# Designing a minibinder for the Actinomyces ATP synthase epsilon chain

The target is the ATP synthase epsilon chain from Actinomyces.

Target sequence: MALRIEVVSPAGHVWDGQASQVRVPLIDGEMGILPGRQSLLALVGDGRLHVEALDGRMVTIGVKGGFCSVDQDVITIAADEARREAPGGAHQGAEG

Starting binder sequence: MSKKEKLEERLKFLERLFKIYERVLVAAARMKDELEEELKKLPEEERKKIKEKQEKHFEKVFDKLFRLMKKHSEEKDEVIKKIKEEEQ

The two are predicted to dock like this:
Amino acid sequence: MALRIEVVSPAGHVWDGQASQVRVPLIDGEMGILPGRQSLLALVGDGRLHVEALDGRMVTIGVKGGFCSVDQDVITIAADEARREAPGGAHQGAEG
Amino acid sequence: MSKKEKLEERLKFLERLFKIYERVLVAAARMKDELEEELKKLPEEERKKIKEKQEKHFEKVFDKLFRLMKKHSEEKDEVIKKIKEEEQ
């Protein structure tokens, strides 16, 4: 089973795709979301949204505020500010 | 990009954003229903505490959501008006 995630901000669309796991920086802590999650609506804090795409790649999106909705494996992040960060070329322990 | 093209692009995004807000409202209603059903399984004392926390949580979330929806509705009306002014 997979999650569908969409990230938007007032400035525009930021990213969307399918994921096996998403970690969201909520105002009271980070939350991991897996497929089958009960419906959720929460406030997003300042931090990094981490998306583990179905192909195993990690997508990182910086967010500052907003809200997060999870419903029937669809995750919607409407951030007050958001920007996609470059893929992690800084994986110092990266193996071949 | 022309003034009209920028306004039309903004309008399309605002329309998409309202669809997202509507989806969030539906999810919120479902979440409340699910939580109410789970509360029925608990002793009355525990139920009361959890219900109070939930009310505070939803109040914060809905306040933010409605403020955003109001701002964007007002912006959408302004953008539509400006597009019509550019069409003459």

All structures and binding outcomes described here are computed predictions, not measurements.

## Helix 1 and the target surface from F67 to D71

What happens when the starting binder, the initial reference, receives Y21M+E34N?

Prediction: Computed affinity decreases sharply. In the reference, binder Y21 on helix 1 rests against target F67, while binder E34 has no lasting partner. The mutant cannot be placed reliably on the target, so its contacts are unknown. Loss of the aromatic pairing is a plausible cause, but this mutant does not separate the two edits.

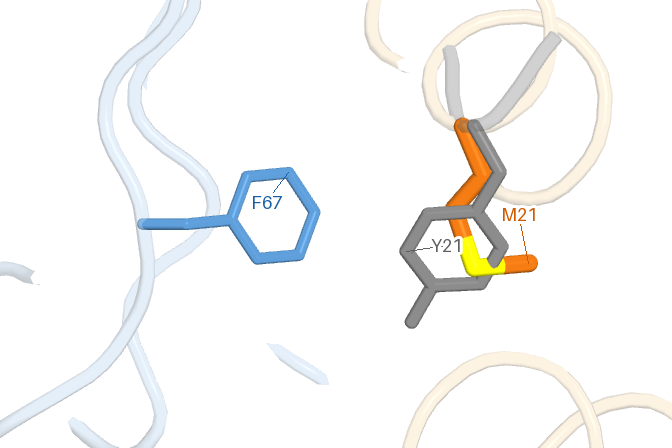
Y21M near target F67, with the mutant laid onto the reference pose; the old side chain is gray, the new one orange and target residues blue. These views use one predicted model apiece and draw its polar contacts as dashes; the description keeps to bonds found in a majority of the models.

How does the binder respond to R30N+E34P, further along helix 1?

Prediction: This mutant is a poorer predicted binder. Binder R30 forms a salt bridge with target D71, whereas the shorter, neutral asparagine finds no stable contact. Position 34 has none before or after, but proline tends to disrupt helices. The lost charge pair, a disturbed backbone or both could be responsible.

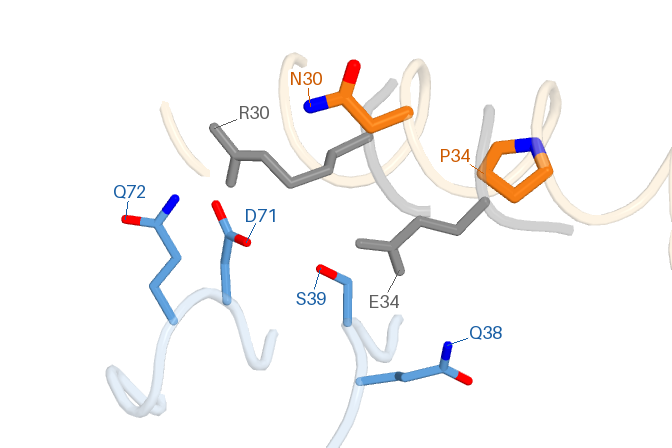
R30N+E34P, shown with target Q38, S39, D71 and Q72.

What does E34D do by itself?

Prediction: Modelled binding is essentially unchanged, and the edit is not kept. Aspartate retains the negative charge and just brushes target Q38 and S39, where glutamate has no steady contact. Elsewhere, binder V24 loses its packing against target S69, apparently at little cost.

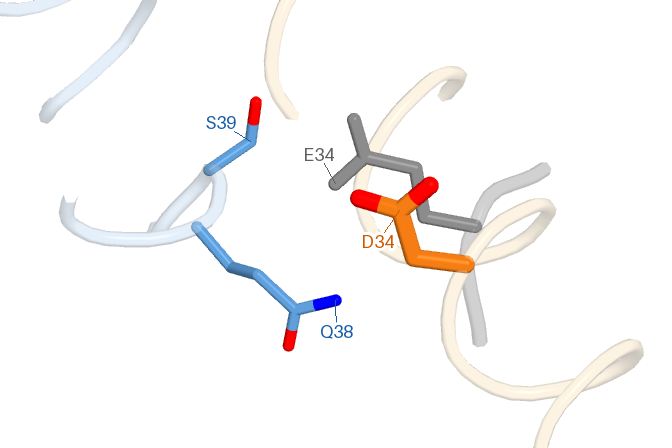
E34D beside target Q38 and S39.

What is the effect of Y21V alone?

Prediction: Expected affinity is greatly reduced. A small, branched side chain replaces the ring that lies against target F67, and no dependable bound arrangement emerges. This single edit shows that position 21 is sensitive, perhaps because valine cannot supply the reach and flat surface of tyrosine. It also makes Y21M the likelier culprit in the first mutant.

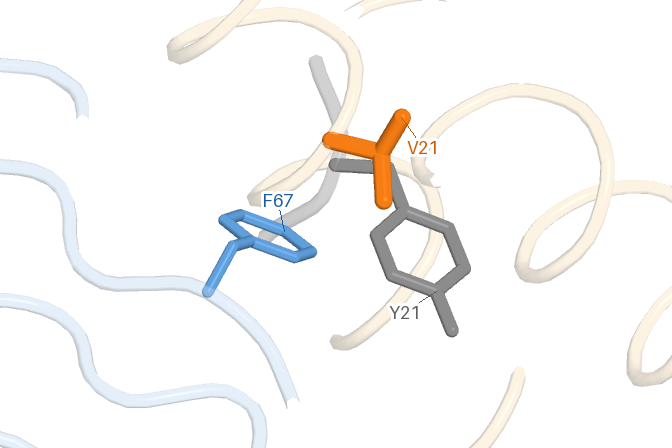
Y21V next to target F67.

## Both helices, the target's P10 loop and the nearby strands

How does the helix 1 pair F13L+A27Y fare?

Prediction: The pair is expected to reduce affinity. In the reference, binder F13 covers target P10 and G12, and binder A27 only grazes target D71. The mutant's placement is too uncertain to assign new contacts. Removing a ring at the loop or adding a bulky one near D71 could each spoil the fit.

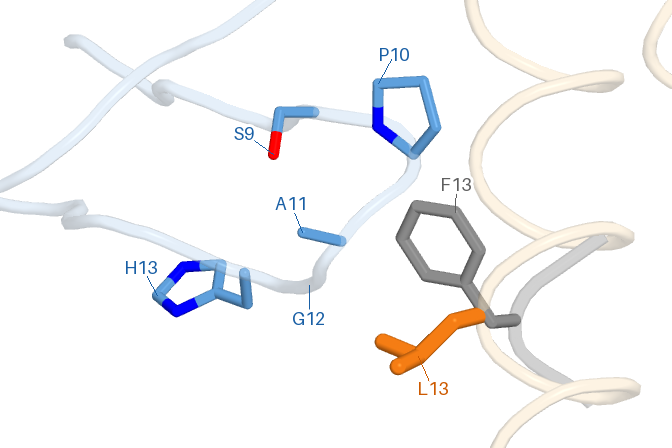
F13L with target S9, P10, A11, G12 and H13.

What follows from R10E+K64L, one edit on each helix?

Prediction: Computed affinity decreases steeply. Binder R10 donates a hydrogen bond to the backbone of target P10, while binder K64 lies along target L43 and G66 and forms a salt bridge with D80. The mutant yields no trustworthy pose. Glutamate cannot replace arginine as a donor, and leucine cannot pair with an acid, so either edit may contribute.

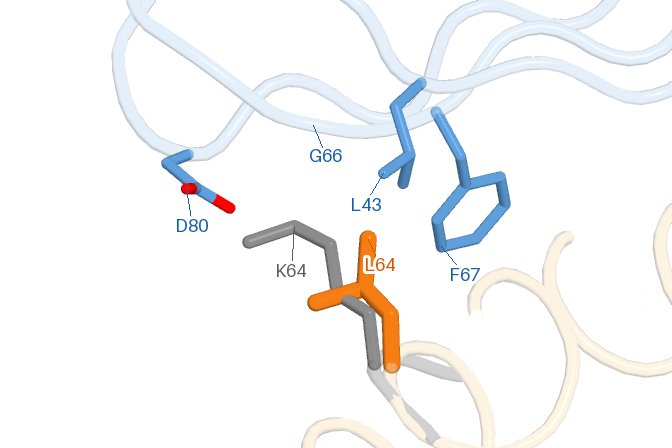
K64L with target L43, G66, F67 and D80, the mutant being laid onto the reference pose.

Does D63K, a charge reversal on helix 2, make a difference?

Prediction: The edit is predicted to be harmless, with no clear benefit, and is not adopted. Neither aspartate nor lysine engages the target consistently here, which probably explains why either charge is acceptable.

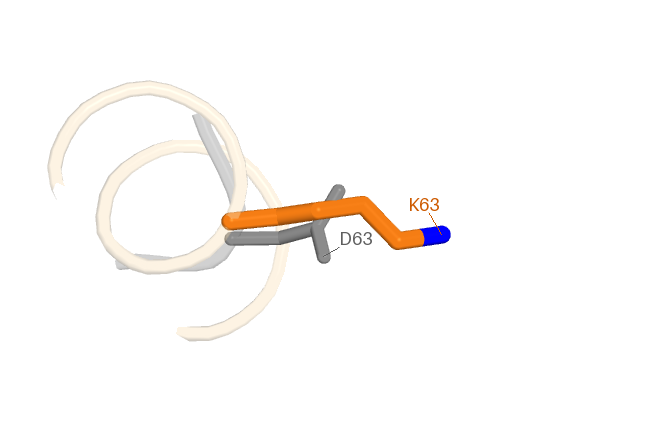
D63K, with no target residue close enough to be drawn.

What does R16A do on helix 1?

Prediction: Expected binding stays about the same, so the starting design remains the reference. Binder R16 makes a salt bridge with target E6, and alanine leaves no contact in its place. An exposed charge pair can be worth little because water competes for both partners, which may be the case here.

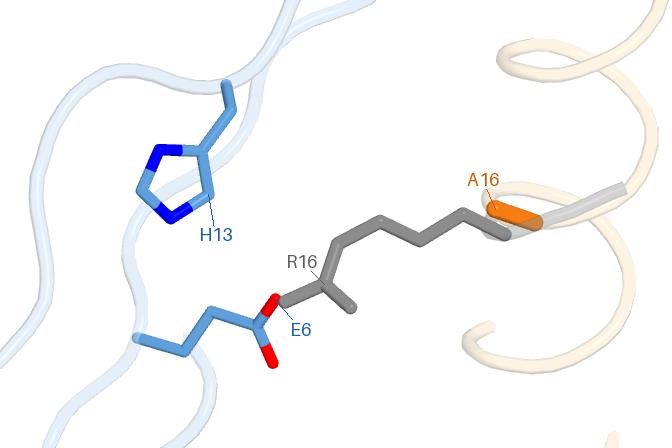
R16A near target E6 and H13.

What happens with F13Y+H72R?

Prediction: Computed affinity increases, and this mutant becomes the reference. Where binder F13 packs against target P10 and G12, Y13 lies against G12 and H13 and hydrogen-bonds to the backbone of S9 and G12. On helix 2, binder R72 settles against target P10, which H72 only skims. The edits may be complementary, with tyrosine's hydroxyl engaging the loop backbone while arginine covers the proline, but their separate shares are unknown.

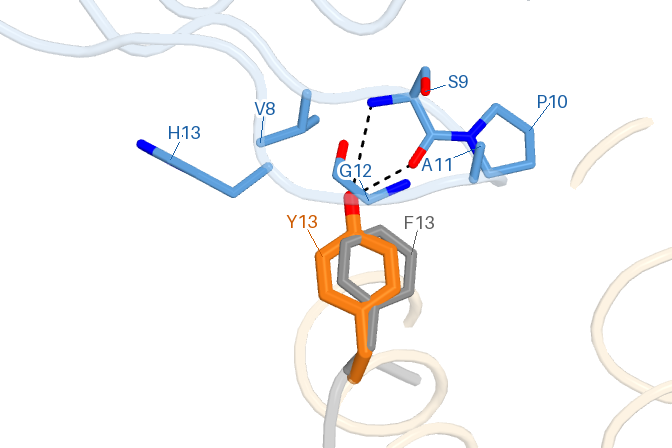
F13Y among target V8, S9, P10, A11, G12 and H13.

With F13Y+H72R in place, what is the effect of L68M?

Prediction: Modelled binding is improved, and L68M joins the reference. Binder L68 contacts target F67; methionine keeps that contact and also reaches target A78. Binder V61 gains packing against target A42 as well. The longer, more flexible side chain probably fits this nonpolar patch more fully.

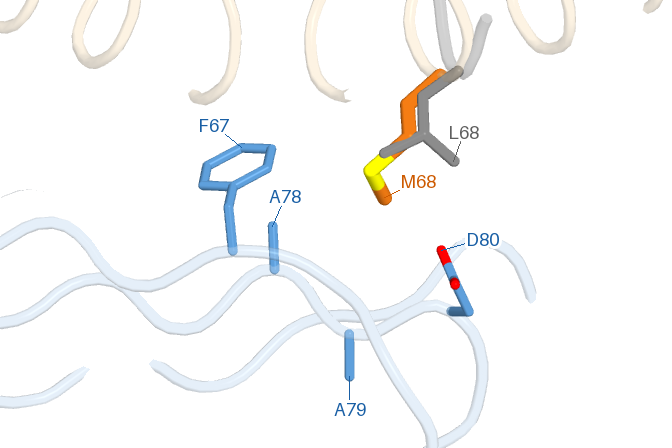
L68M with target F67, A78, A79 and D80.

How does Y21Q+A28M compare with this reference?

Prediction: It is a much poorer predicted binder. Glutamine gives up the contact of binder Y21 with target F67, and binder M28, like the alanine before it, hardly reaches target L41. Binder V24 also comes away from target S69 and T76. Binder Y13 gains packing on target V8, S9 and P10 but loses its hydrogen bond to G12. Although A28M may play a part, the result fits the earlier signs that position 21 needs its ring.

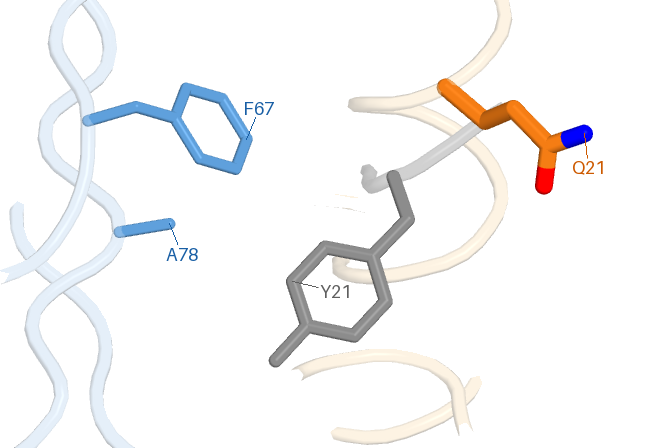
Y21Q beside target F67 and A78.

What comes of L17A+R23K in the middle of helix 1?

Prediction: The pair is predicted to be very harmful. Binder L17 sits against target V8, whereas A17 meets target P10 instead. Binder R23 has a salt bridge to target E6 in this reference, which lysine does not maintain. New packing appears, including binder I20 on target A78 and binder V24 on target L41, while binder R10 and Y13 lose their hydrogen bonds to the loop backbone. This suggests that the helix shifts, though either edit could cause that.

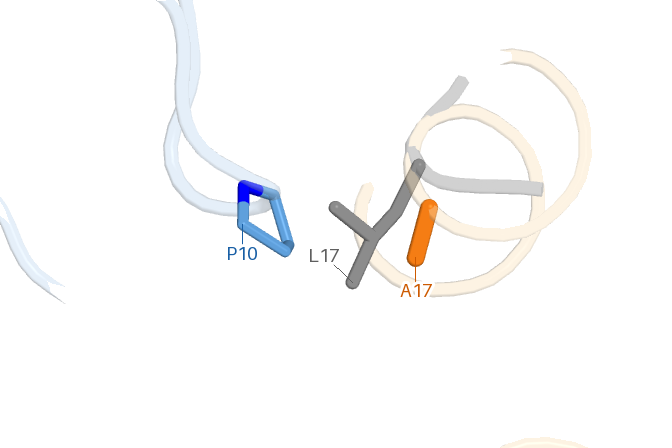
L17A near target P10, with the reference binder laid onto the mutant's pose.

What does the single edit R10M do?

Prediction: Modelled binding is strongly reduced. Methionine is long and flexible, but its side chain cannot donate arginine's hydrogen bond to the backbone of target P10, and it finds no other steady partner. Binder H57 and V61 also lose contact with target A42. A donor at position 10 may help hold the whole binder in place, which would fit the R10E+K64L result too.

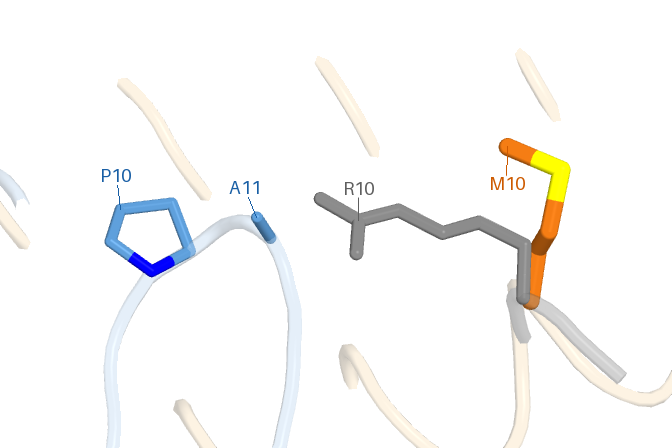
R10M next to target P10 and A11.

## The target's L41 region and the face of helix 2

How does the binder fare with A27V+E38R?

Prediction: The pair is expected to enhance affinity, and both edits enter the reference. Binder A27 barely meets target D71, but valine packs against both D71 and L41. Binder R38 lightly touches target Q38, where E38 has no stable contact. Binder V24 and M31 gain packing on target L41, and binder R30 on target D71. In exchange, V24 leaves target S69 and T76, and binder R23 loses its salt bridge to target E6. The contacts suggest that valine fills a gap, although neither edit is tested alone.

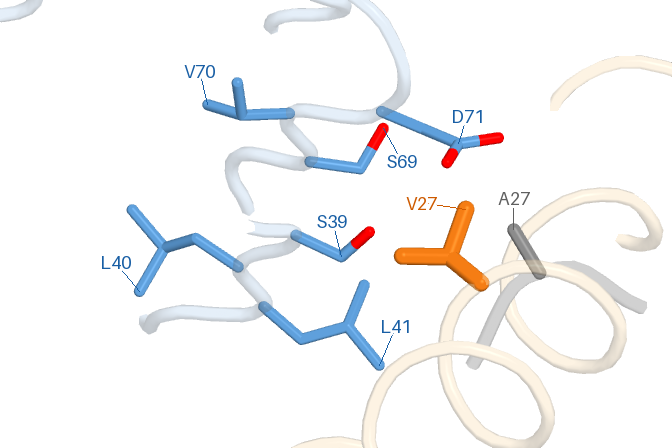
A27V with target S39, L40, L41, S69, V70 and D71.

What happens when K64Q puts a neutral amide on helix 2?

Prediction: Computed affinity holds roughly level, and the reference keeps lysine. Glutamine preserves the packing against target L43 and G66 and replaces the salt bridge to D80 with a hydrogen bond. Binder M68 also picks up target G66. A positive charge thus seems unnecessary at position 64, at least when a polar contact remains.

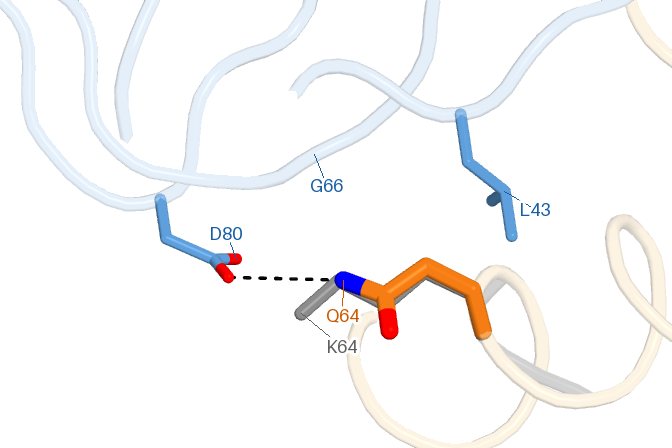
K64Q beside target L43, G66 and D80.

Does the neighboring edit L65I alter binding?

Prediction: Binding is predicted to be about unchanged, and the edit is left out. Both isomers contact target F67, so the position of the branch appears to matter little. Binder M68 gains contact with target G66, while binder F58 loses contact with target L41.

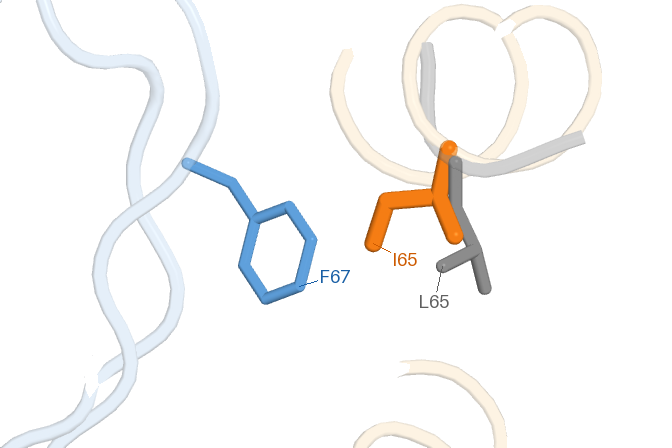
L65I against target F67.

What is the result of R72K, which exchanges one basic residue for another?

Prediction: Modelled affinity decreases, so arginine stays. Both side chains lie against target P10, and that contact alone does not explain the difference. Binder M68 does lose its packing on target A78. Arginine's broad, flat end may seat helix 2 in a way that positive charge alone cannot.

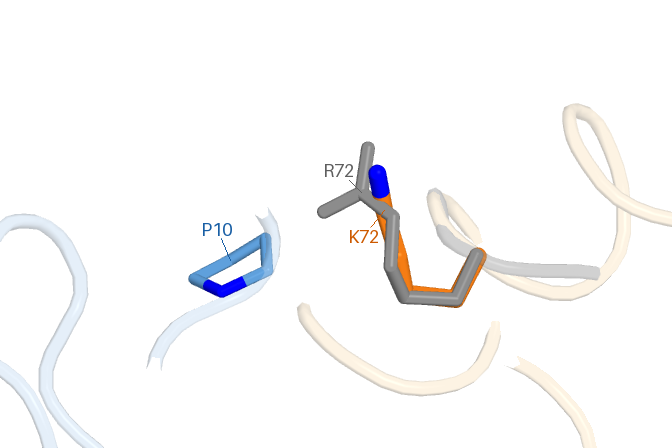
R72K next to target P10.

What does F58L+V61A do on helix 2?

Prediction: The mutant is a poorer predicted binder and is not carried forward. Binder F58 presses against target L41, which leucine only grazes. Binder V61 spans target L41 and L43, whereas alanine retains just L41. Binder V27 gains contact with target S69, but this apparently does not offset the thinner hydrophobic cover left by the two edits together.

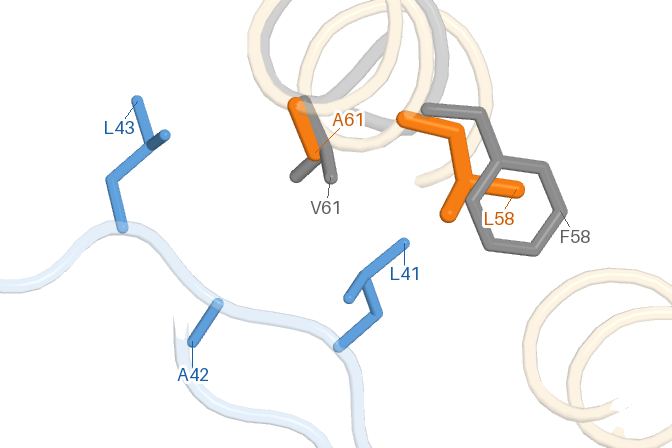
F58L+V61A with target L41, A42 and L43.

## The whole interface

The best design carries F13Y+A27V+E38R+L68M+H72R. It is a far better predicted binder than the starting design, and its interface is modelled with confidence.

Final binder sequence: MSKKEKLEERLKYLERLFKIYERVLVVAARMKDELEERLKKLPEEERKKIKEKQEKHFEKVFDKLFRMMKKRSEEKDEVIKKIKEEEQ

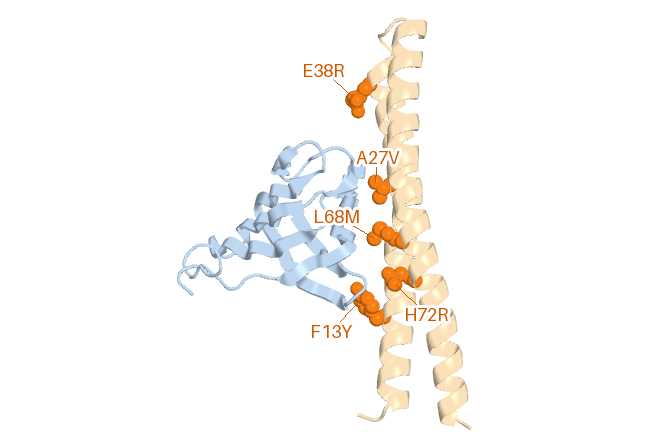
The whole final complex, with the target pale blue, the binder pale orange and the side chains that differ from the start as orange spheres.

On the target's strands, the predictions favor well-fitted hydrophobic side chains. Binder Y21 and a flexible M68 cover target F67 and A78, with leucine or isoleucine at 65 alongside. Around target L41 and L43, the favored arrangement has binder V27, F58 and V61, while binder L17 covers target V8, although the evidence for those four positions comes from paired edits.

At the target's P10 loop, the predictions favor side chains that can hydrogen-bond to backbone: arginine at binder position 10 and, judging from a paired edit, tyrosine at 13. Arginine is preferred to lysine at 72. Charge appears less important at binder positions 16 and 63, and at 64 when glutamine stands in. Binder R23 and R30 both pair with target D71 in the final model, but neither is tested alone.

The predictions argue most clearly against removing the ring at binder position 21 or the donor at 10. With less certainty, they also disfavor smaller side chains at 17, 58 and 61, leucine at 13 or 64, a bulky ring at 27, and proline within helix 1.